Shaping a minibinder for a bacterial reactive intermediate/imine deaminase

The binder covers a patch of loops on a bacterial reactive intermediate/imine deaminase, where small nonpolar side chains and exposed backbone lie among charged groups. Nothing here has been assayed: the structures and all effects on binding are a model's predictions.

Target sequence: MSFKKNIISTDKAPSAVGTYSQGVEFNGVFYFSGQIGIDPADGILKEGFVPQLDQIMKNIDGLLESQDLTRENIIKTTIFVTDLANFGEVNAAYEKYFTAPYPARSCVQAAALPKDAVVEIEVIAAKN

Starting binder, 91 residues: GKRELKRKAKEHEKLALKLIRMAARGEKLPKEEFRKMFKLNKAAMKGLGISPEEQKAYGELDRMDLQNAPPETLRRQKRKAKKLVRKARAQ

Predicted structure:
Amino acid sequence: MSFKKNIISTDKAPSAVGTYSQGVEFNGVFYFSGQIGIDPADGILKEGFVPQLDQIMKNIDGLLESQDLTRENIIKTTIFVTDLANFGEVNAAYEKYFTAPYPARSCVQAAALPKDAVVEIEVIAAKN
Amino acid sequence: GKRELKRKAKEHEKLALKLIRMAARGEKLPKEEFRKMFKLNKAAMKGLGISPEEQKAYGELDRMDLQNAPPETLRRQKRKAKKLVRKARAQ
């Protein structure tokens, strides 16, 4: 049995530029690259925590749609923020985005994020 | 049509070269000019029928990627902009 991984590529989320993929699927599990609040339509990072967070949710939806997945298929999210004072905004966005049963979650404060982003979310999804 | 695609690719090239020179000088890239360059590239690629995989090769850098790009990356972006024009002319 040979090792195979399927590379995910879509214009519905910001392009992967450099030595990474937008996502990788292996054995029905989808590992998506962390998303920051860059709009795939113009390549510009949104200004402010909530606008970046809102764009991240749209980018995640784009990745899911490209693989015929829904938010229901998300099994784990990891949230990086530069300031945990914004955790309440993360909770508010999650309440709008998810319904029970909820994915597993970690949220941590990072010293910095790429391109001076203030929030990043990494998602793992699965399909039966 | 074909003439519109060539025009968009040429317009994109001119703007890309301007922004690349600004990045090389360490200047902040104006958001509106970057947005215009980015959208011209997407429109040209769509009109040329470039596959999603090829689309990633033709200038998908976000604004901060370009602004902070090292010289080698800037040279590559210049070549990609010129290649887009050549593809448009081959239509």

The binder's second helix lies along the target loop from Pro40 to Glu47, while the start of its third helix meets target Lys115. Each step applies swaps to the template, the best design so far. Swaps always name binder residues, and their partners belong to the target.

Step 1. Does Lys31Arg/Phe38Asn/Arg63Thr leave binding intact? Lys31 forms a salt bridge with target Glu47, and Phe38 covers target Ala41, Asp42 and Gly43. Lys31 and Arg63 both touch target Ile44.

Result: No, predicted binding is badly impaired, with no dependable placement for the binder. Asparagine may be too small and polar to replace the ring, though any of the swaps could contribute.

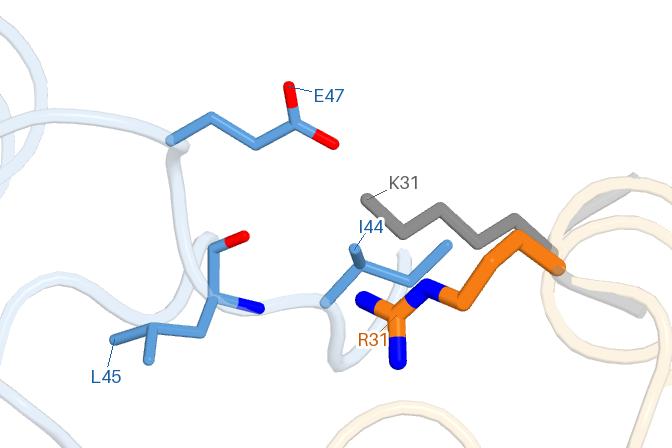
Lys31Arg overlaid on the template's pose near target Ile44, Leu45 and Glu47, with the old side chain gray, the new one orange and target residues blue. Each close-up shows one of several predicted models, with close polar atoms joined by dashes; only those that persist from model to model count as bonds in the text.

Step 2. Does Phe34Tyr/Phe38Ser/Asp62Tyr make this binder stickier? Both phenylalanines rest against the target loop around Gly43. Asp62 touches target Ile38 and Gly43 and pairs with target Lys115.

Result: No, it is predicted to be far less sticky, and its position is uncertain. Losing a ring and a charge pair together is a plausible cause.

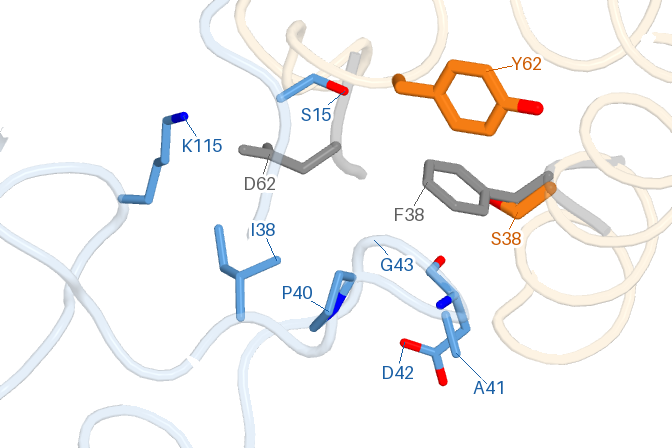
Asp62Tyr and Phe38Ser overlaid on the template's pose near target Ile38, Gly43 and Lys115.

Step 3. Can I order Arg35Leu/Phe38Trp/Glu60Arg without worrying about losing binding? Arg35 pairs with target Asp42, beside Phe38. Glu60 only grazes target Ser15 and Val17.

Result: No, binding is expected to drop sharply, and no trustworthy complex emerges. Leucine cannot form the salt bridge, and tryptophan may fit this loop poorly.

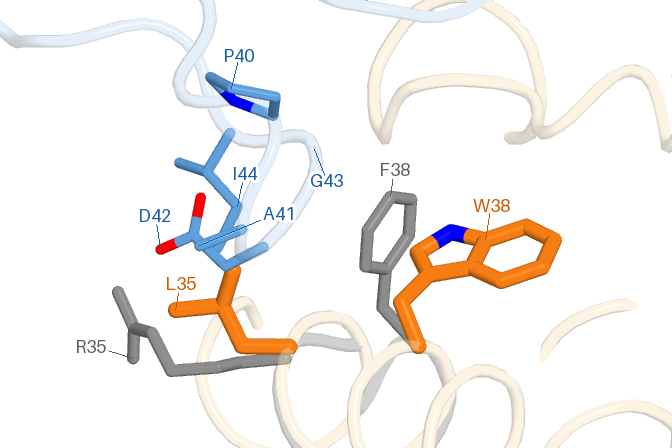
Phe38Trp and Arg35Leu overlaid on the template's pose beside target Pro40 through Ile44.

Step 4. Does Lys56Gln/Met64Gln/Asp65Trp leave binding intact? Lys56 brushes target Ser9 and Ala16. Met64 leans on target Lys115, which Asp65 holds in a salt bridge.

Result: No, modelled binding suffers greatly, and the pose is unreliable. Replacing a negative partner of target Lys115 with a bulky ring is one likely reason.

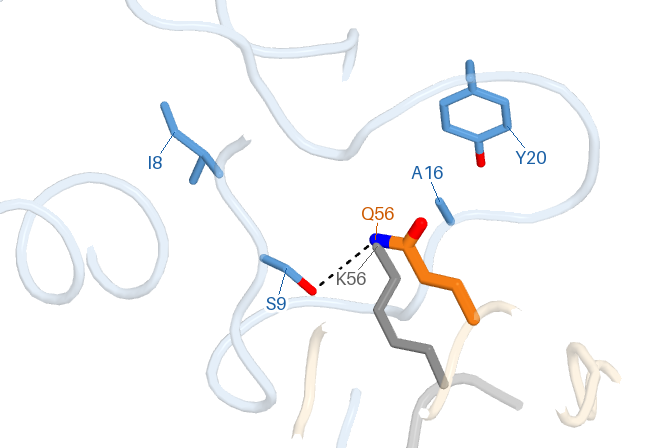
Lys56Gln near target Ser9, Ala16 and Tyr20.

Step 5. Does Lys31Tyr/Phe38Tyr/Gln55Leu make the binder stickier? Lys31 pairs with target Glu47, Phe38 covers target Ala41 through Gly43, and Gln55 skims target Asp11.

Result: No, it should be much less sticky, with no convincing placement. Position 38 gains only a hydroxyl, but position 31 loses its charge, so the cause is ambiguous.

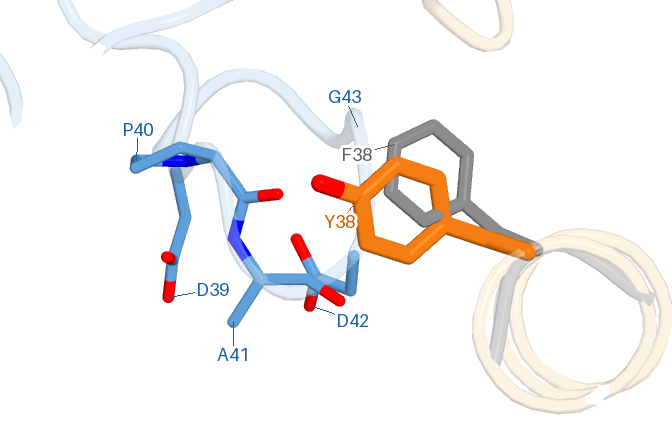
Phe38Tyr overlaid on the template's pose beside target Asp39 through Gly43.

Step 6. Can I order Lys31Glu/Phe34Asn/Asp62Asn without risking binding? Lys31 and Asp62 pair with target Glu47 and Lys115 respectively, and Phe34 covers target Gly43 and Ile44.

Result: No, predicted binding falls steeply, leaving the pose in doubt. The swaps remove a ring and the charges behind two salt bridges, and Glu31 may repel target Glu47.

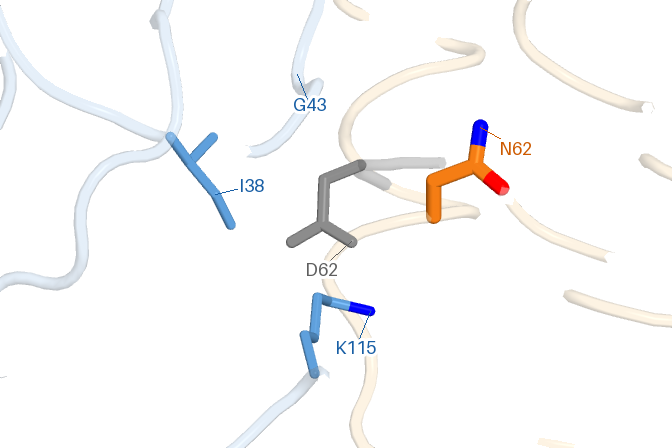
Asp62Asn near target Ile38, Gly43 and Lys115.

Step 7. Does Lys31Val/Phe38Met/Gln55Asn preserve binding? Lys31 reaches target Ile44 and Glu47, Phe38 lies over target Ala41 through Gly43, and Gln55 hardly meets target Asp11.

Result: No, computed binding is far weaker, without a credible pose. Valine offers no charge, and flexible methionine may be a poor substitute for a flat ring.

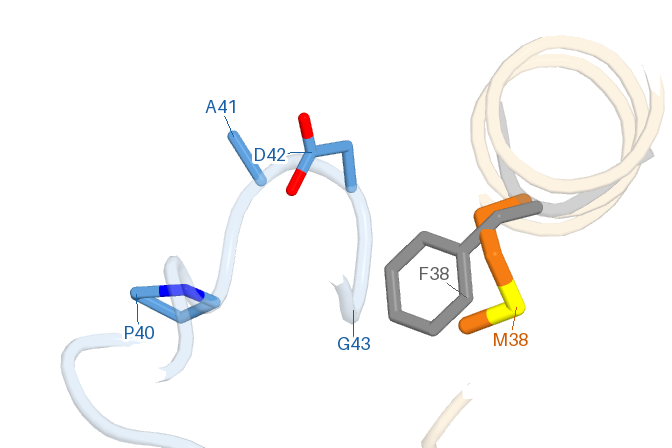
Phe38Met overlaid on the template's pose beside target Pro40 through Gly43.

Step 8. Is the binder stickier with Arg35Met/Phe38Tyr/Asp65Ser? Arg35 and Phe38 both meet target Asp42, and Asp65 pairs with target Lys115.

Result: No, it is modelled as far less sticky and cannot be placed reliably. Two charge pairs go at once, so Tyr38 again cannot be judged alone.

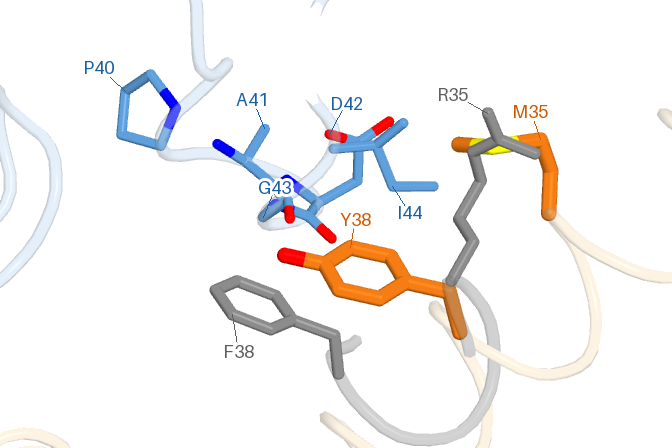
Phe38Tyr and Arg35Met overlaid on the template's pose beside target Pro40 through Ile44.

Step 9. Can I order Ala44Ile/Glu60Phe/Asp62Ser without losing binding? Binder Ala44 has no lasting partner, Glu60 grazes target Ser15 and Val17, and Asp62 pairs with target Lys115.

Result: No, binding is predicted to drop. Ser62 makes only faint contact, Phe60 skims target Val17, and binder Ile44 finds no partner. Binder Pro52, Gln55 and Lys56 gain contacts with target Ser9, Ser15 and Ala16, apparently too little to offset the lost salt bridge.

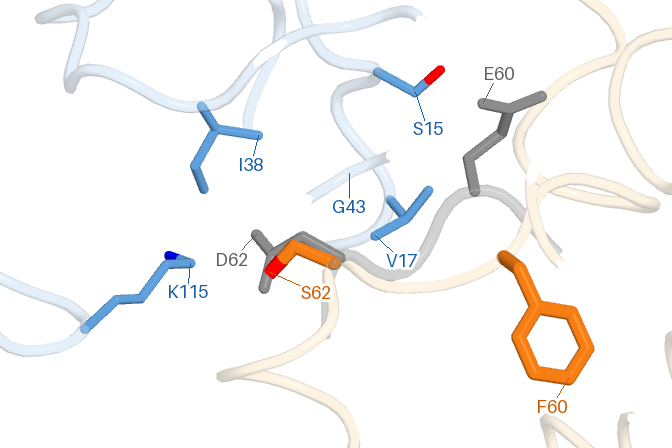
Asp62Ser and Glu60Phe near target Ser15, Val17, Ile38 and Lys115.

Step 10. Does Lys56Glu/Arg63Tyr/Met64Tyr leave binding intact? Lys56 brushes target Ser9 and Ala16. Arg63 touches target Ile44 and hydrogen-bonds backbone to backbone with target Gly43. Met64 leans on target Lys115.

Result: Yes, and predicted binding improves, making this the template. Tyr64 lies against target Ile44, Leu45 and Lys115 and hydrogen-bonds to the Leu45 backbone. Tyr63 keeps only the backbone bond, and Glu56 stays peripheral. A ring with a polar tip plausibly suits this mix of nonpolar surface and exposed backbone, although Tyr64 is not tested alone.

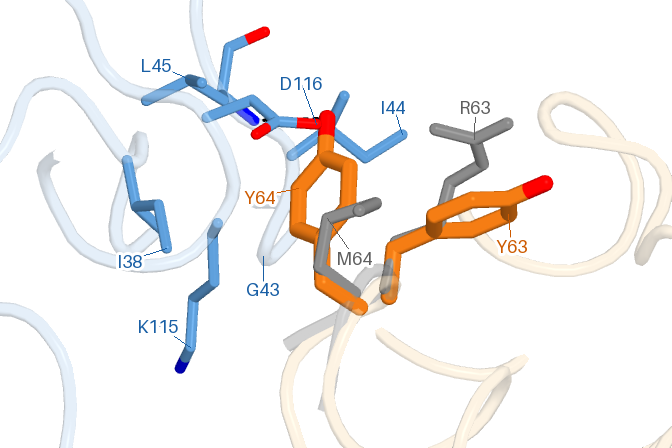
Met64Tyr and Arg63Tyr near target Gly43, Ile44, Leu45 and Lys115.

Step 11. Does Lys42Glu/Glu56Arg/Leu61Phe make the binder stickier? Binder Lys42 touches target Ala41 and hydrogen-bonds to the backbone of target Pro40. Glu56 grazes target Ala16 through Gly18, and Leu61 rests on target Val17.

Result: No, it is expected to be far less sticky. Glu42 loses both contacts, Arg56 stays marginal, and Phe61 still meets target Val17. Glutamate cannot donate lysine's hydrogen bond, which may explain the decline.

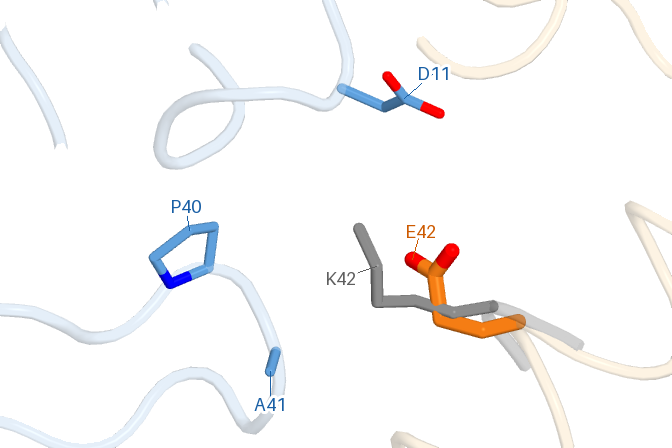
Lys42Glu near target Asp11, Pro40 and Ala41.

Step 12. Can I order Arg35Lys/Lys39Arg/Leu61Ala without worrying about binding? Arg35 pairs with target Asp42, Lys39 brushes target Ala41 and Asp42, and Leu61 covers target Val17.

Result: No, the prediction is for weaker binding. Lys35 still touches target Asp42 and Ile44, but the salt bridge passes to Arg39. Ala61 scarcely reaches target Val17, so lost nonpolar contact may matter alongside the relocated bridge.

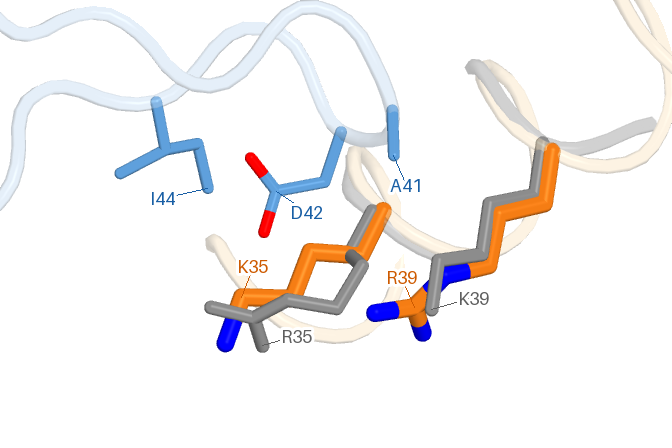
Arg35Lys and Lys39Arg near target Ala41, Asp42 and Ile44.

Step 13. Does Ser51Thr/Glu54Asn/Arg76Glu leave binding intact? None of these residues is in lasting contact with the target.

Result: Yes, and modelled binding improves, so all three swaps enter the template. The new side chains also lack steady partners, yet binder Pro52 gains contact with target Asp11, and Glu60 gains a backbone hydrogen bond to target Ser15. The binder's loop may settle differently, but the contacts do not reveal which swap helps.

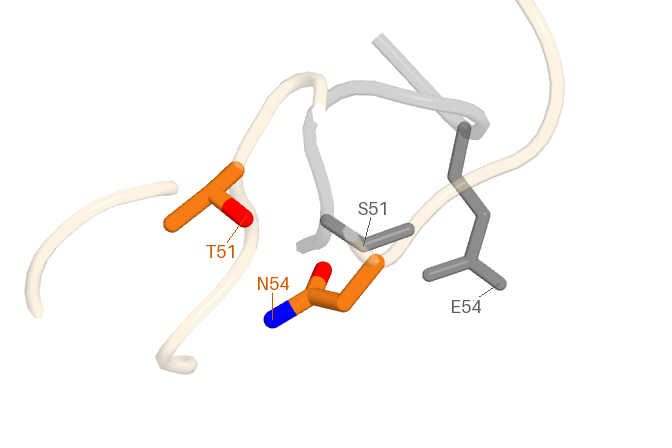
Ser51Thr and Glu54Asn, with no target residue close enough to draw.

Step 14. Does Pro52Ala/Glu60Phe/Asp62Pro make the binder stickier? Pro52 sits against target Ser9, Thr10 and Asp11, Glu60 bonds to target Ser15, and Asp62 pairs with target Lys115.

Result: No, it should be less sticky. Ala52 touches target Thr10 and gains a backbone bond to target Ser9, but Phe60 loses contact. Pro62 meets target Val17 and Gly43 without a salt bridge, and Tyr64 lets go of target Ile44 and Leu45. Asp62 may therefore help position its neighbors.

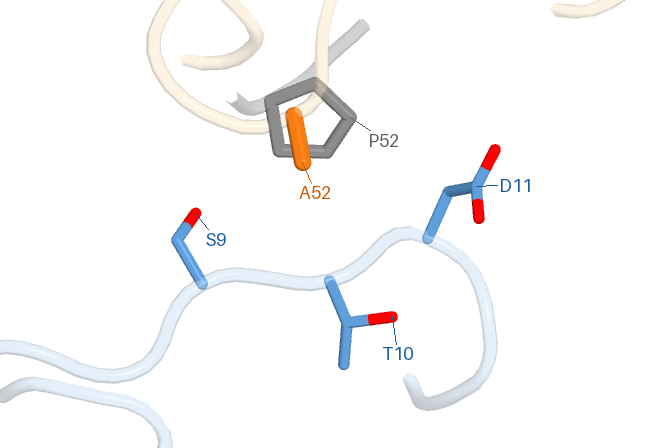
Pro52Ala near target Ser9, Thr10 and Asp11.

Step 15. Can I order Lys6Arg/Lys10Arg/Leu61Phe without losing binding? The two lysines, in the first helix, have no steady partners. Leu61 rests on target Val17.

Result: Yes, predicted binding holds steady, and the template stays. Phe61 keeps the Val17 contact, while a few contacts elsewhere come and go. Phenylalanine thus seems tolerated, pointing to the other swaps for the decline in step 11.

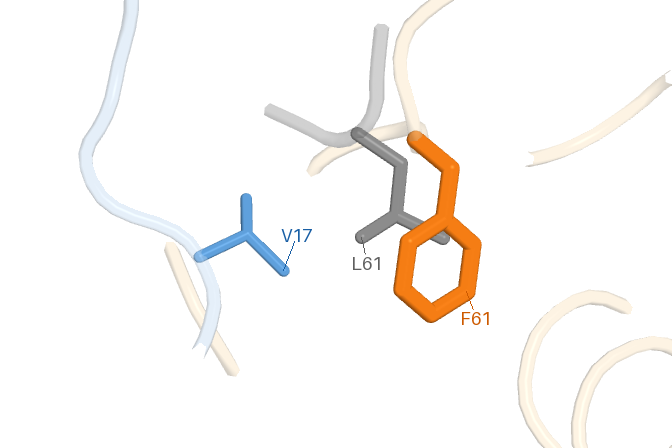
Leu61Phe beside target Val17.

Step 16. Does Lys6Arg/Lys10Arg/Arg79Lys leave binding intact? None of the three makes steady contact with the target.

Result: Yes, computed binding is essentially untouched, and the template is retained. The swaps preserve charge and add no contacts, which probably explains their neutrality.

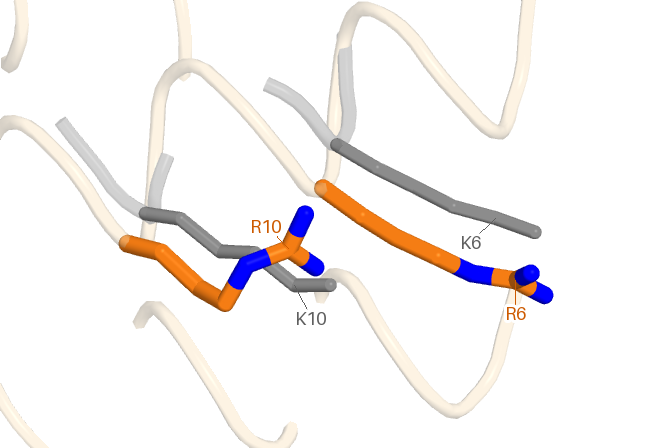
Lys6Arg and Lys10Arg, with no target residue close enough to draw.

The best design is the one from step 13, carrying Ser51Thr/Glu54Asn/Lys56Glu/Arg63Tyr/Met64Tyr/Arg76Glu. It is predicted to bind far better than the starting binder, with a confidently modelled interface.

Final binder: GKRELKRKAKEHEKLALKLIRMAARGEKLPKEEFRKMFKLNKAAMKGLGITPENQEAYGELDYYDLQNAPPETLREQKRKAKKLVRKARAQ

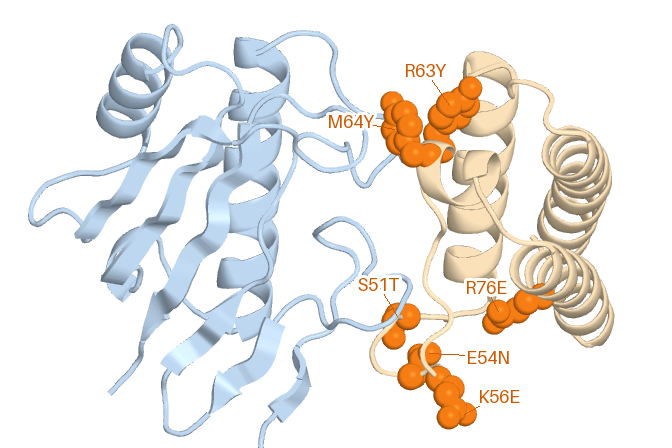
The whole final complex, with the target pale blue, the binder pale orange and side chains that differ from the start as orange spheres.

Because swaps come in groups, advice on single positions is inference. The predictions favor keeping Phe34 and Phe38 over the target loop around Gly43, flanked by Lys31 and Arg35 to pair with target Glu47 and Asp42, with binder Lys42 beside target Ala41. They also favor negative Asp62 and Asp65 facing target Lys115, a backbone bond from position 63 to target Gly43, and Tyr64 reaching target Leu45. Target Val17 seems to want a sizable nonpolar residue at 61, either leucine or phenylalanine, while Pro52 and Glu60 hold the target's Ser9 to Ser15 stretch.

The predictions argue against removing or reversing those charges, shrinking position 61, and replacing Phe38, where every variant tried, even with another aromatic ring, fares far worse.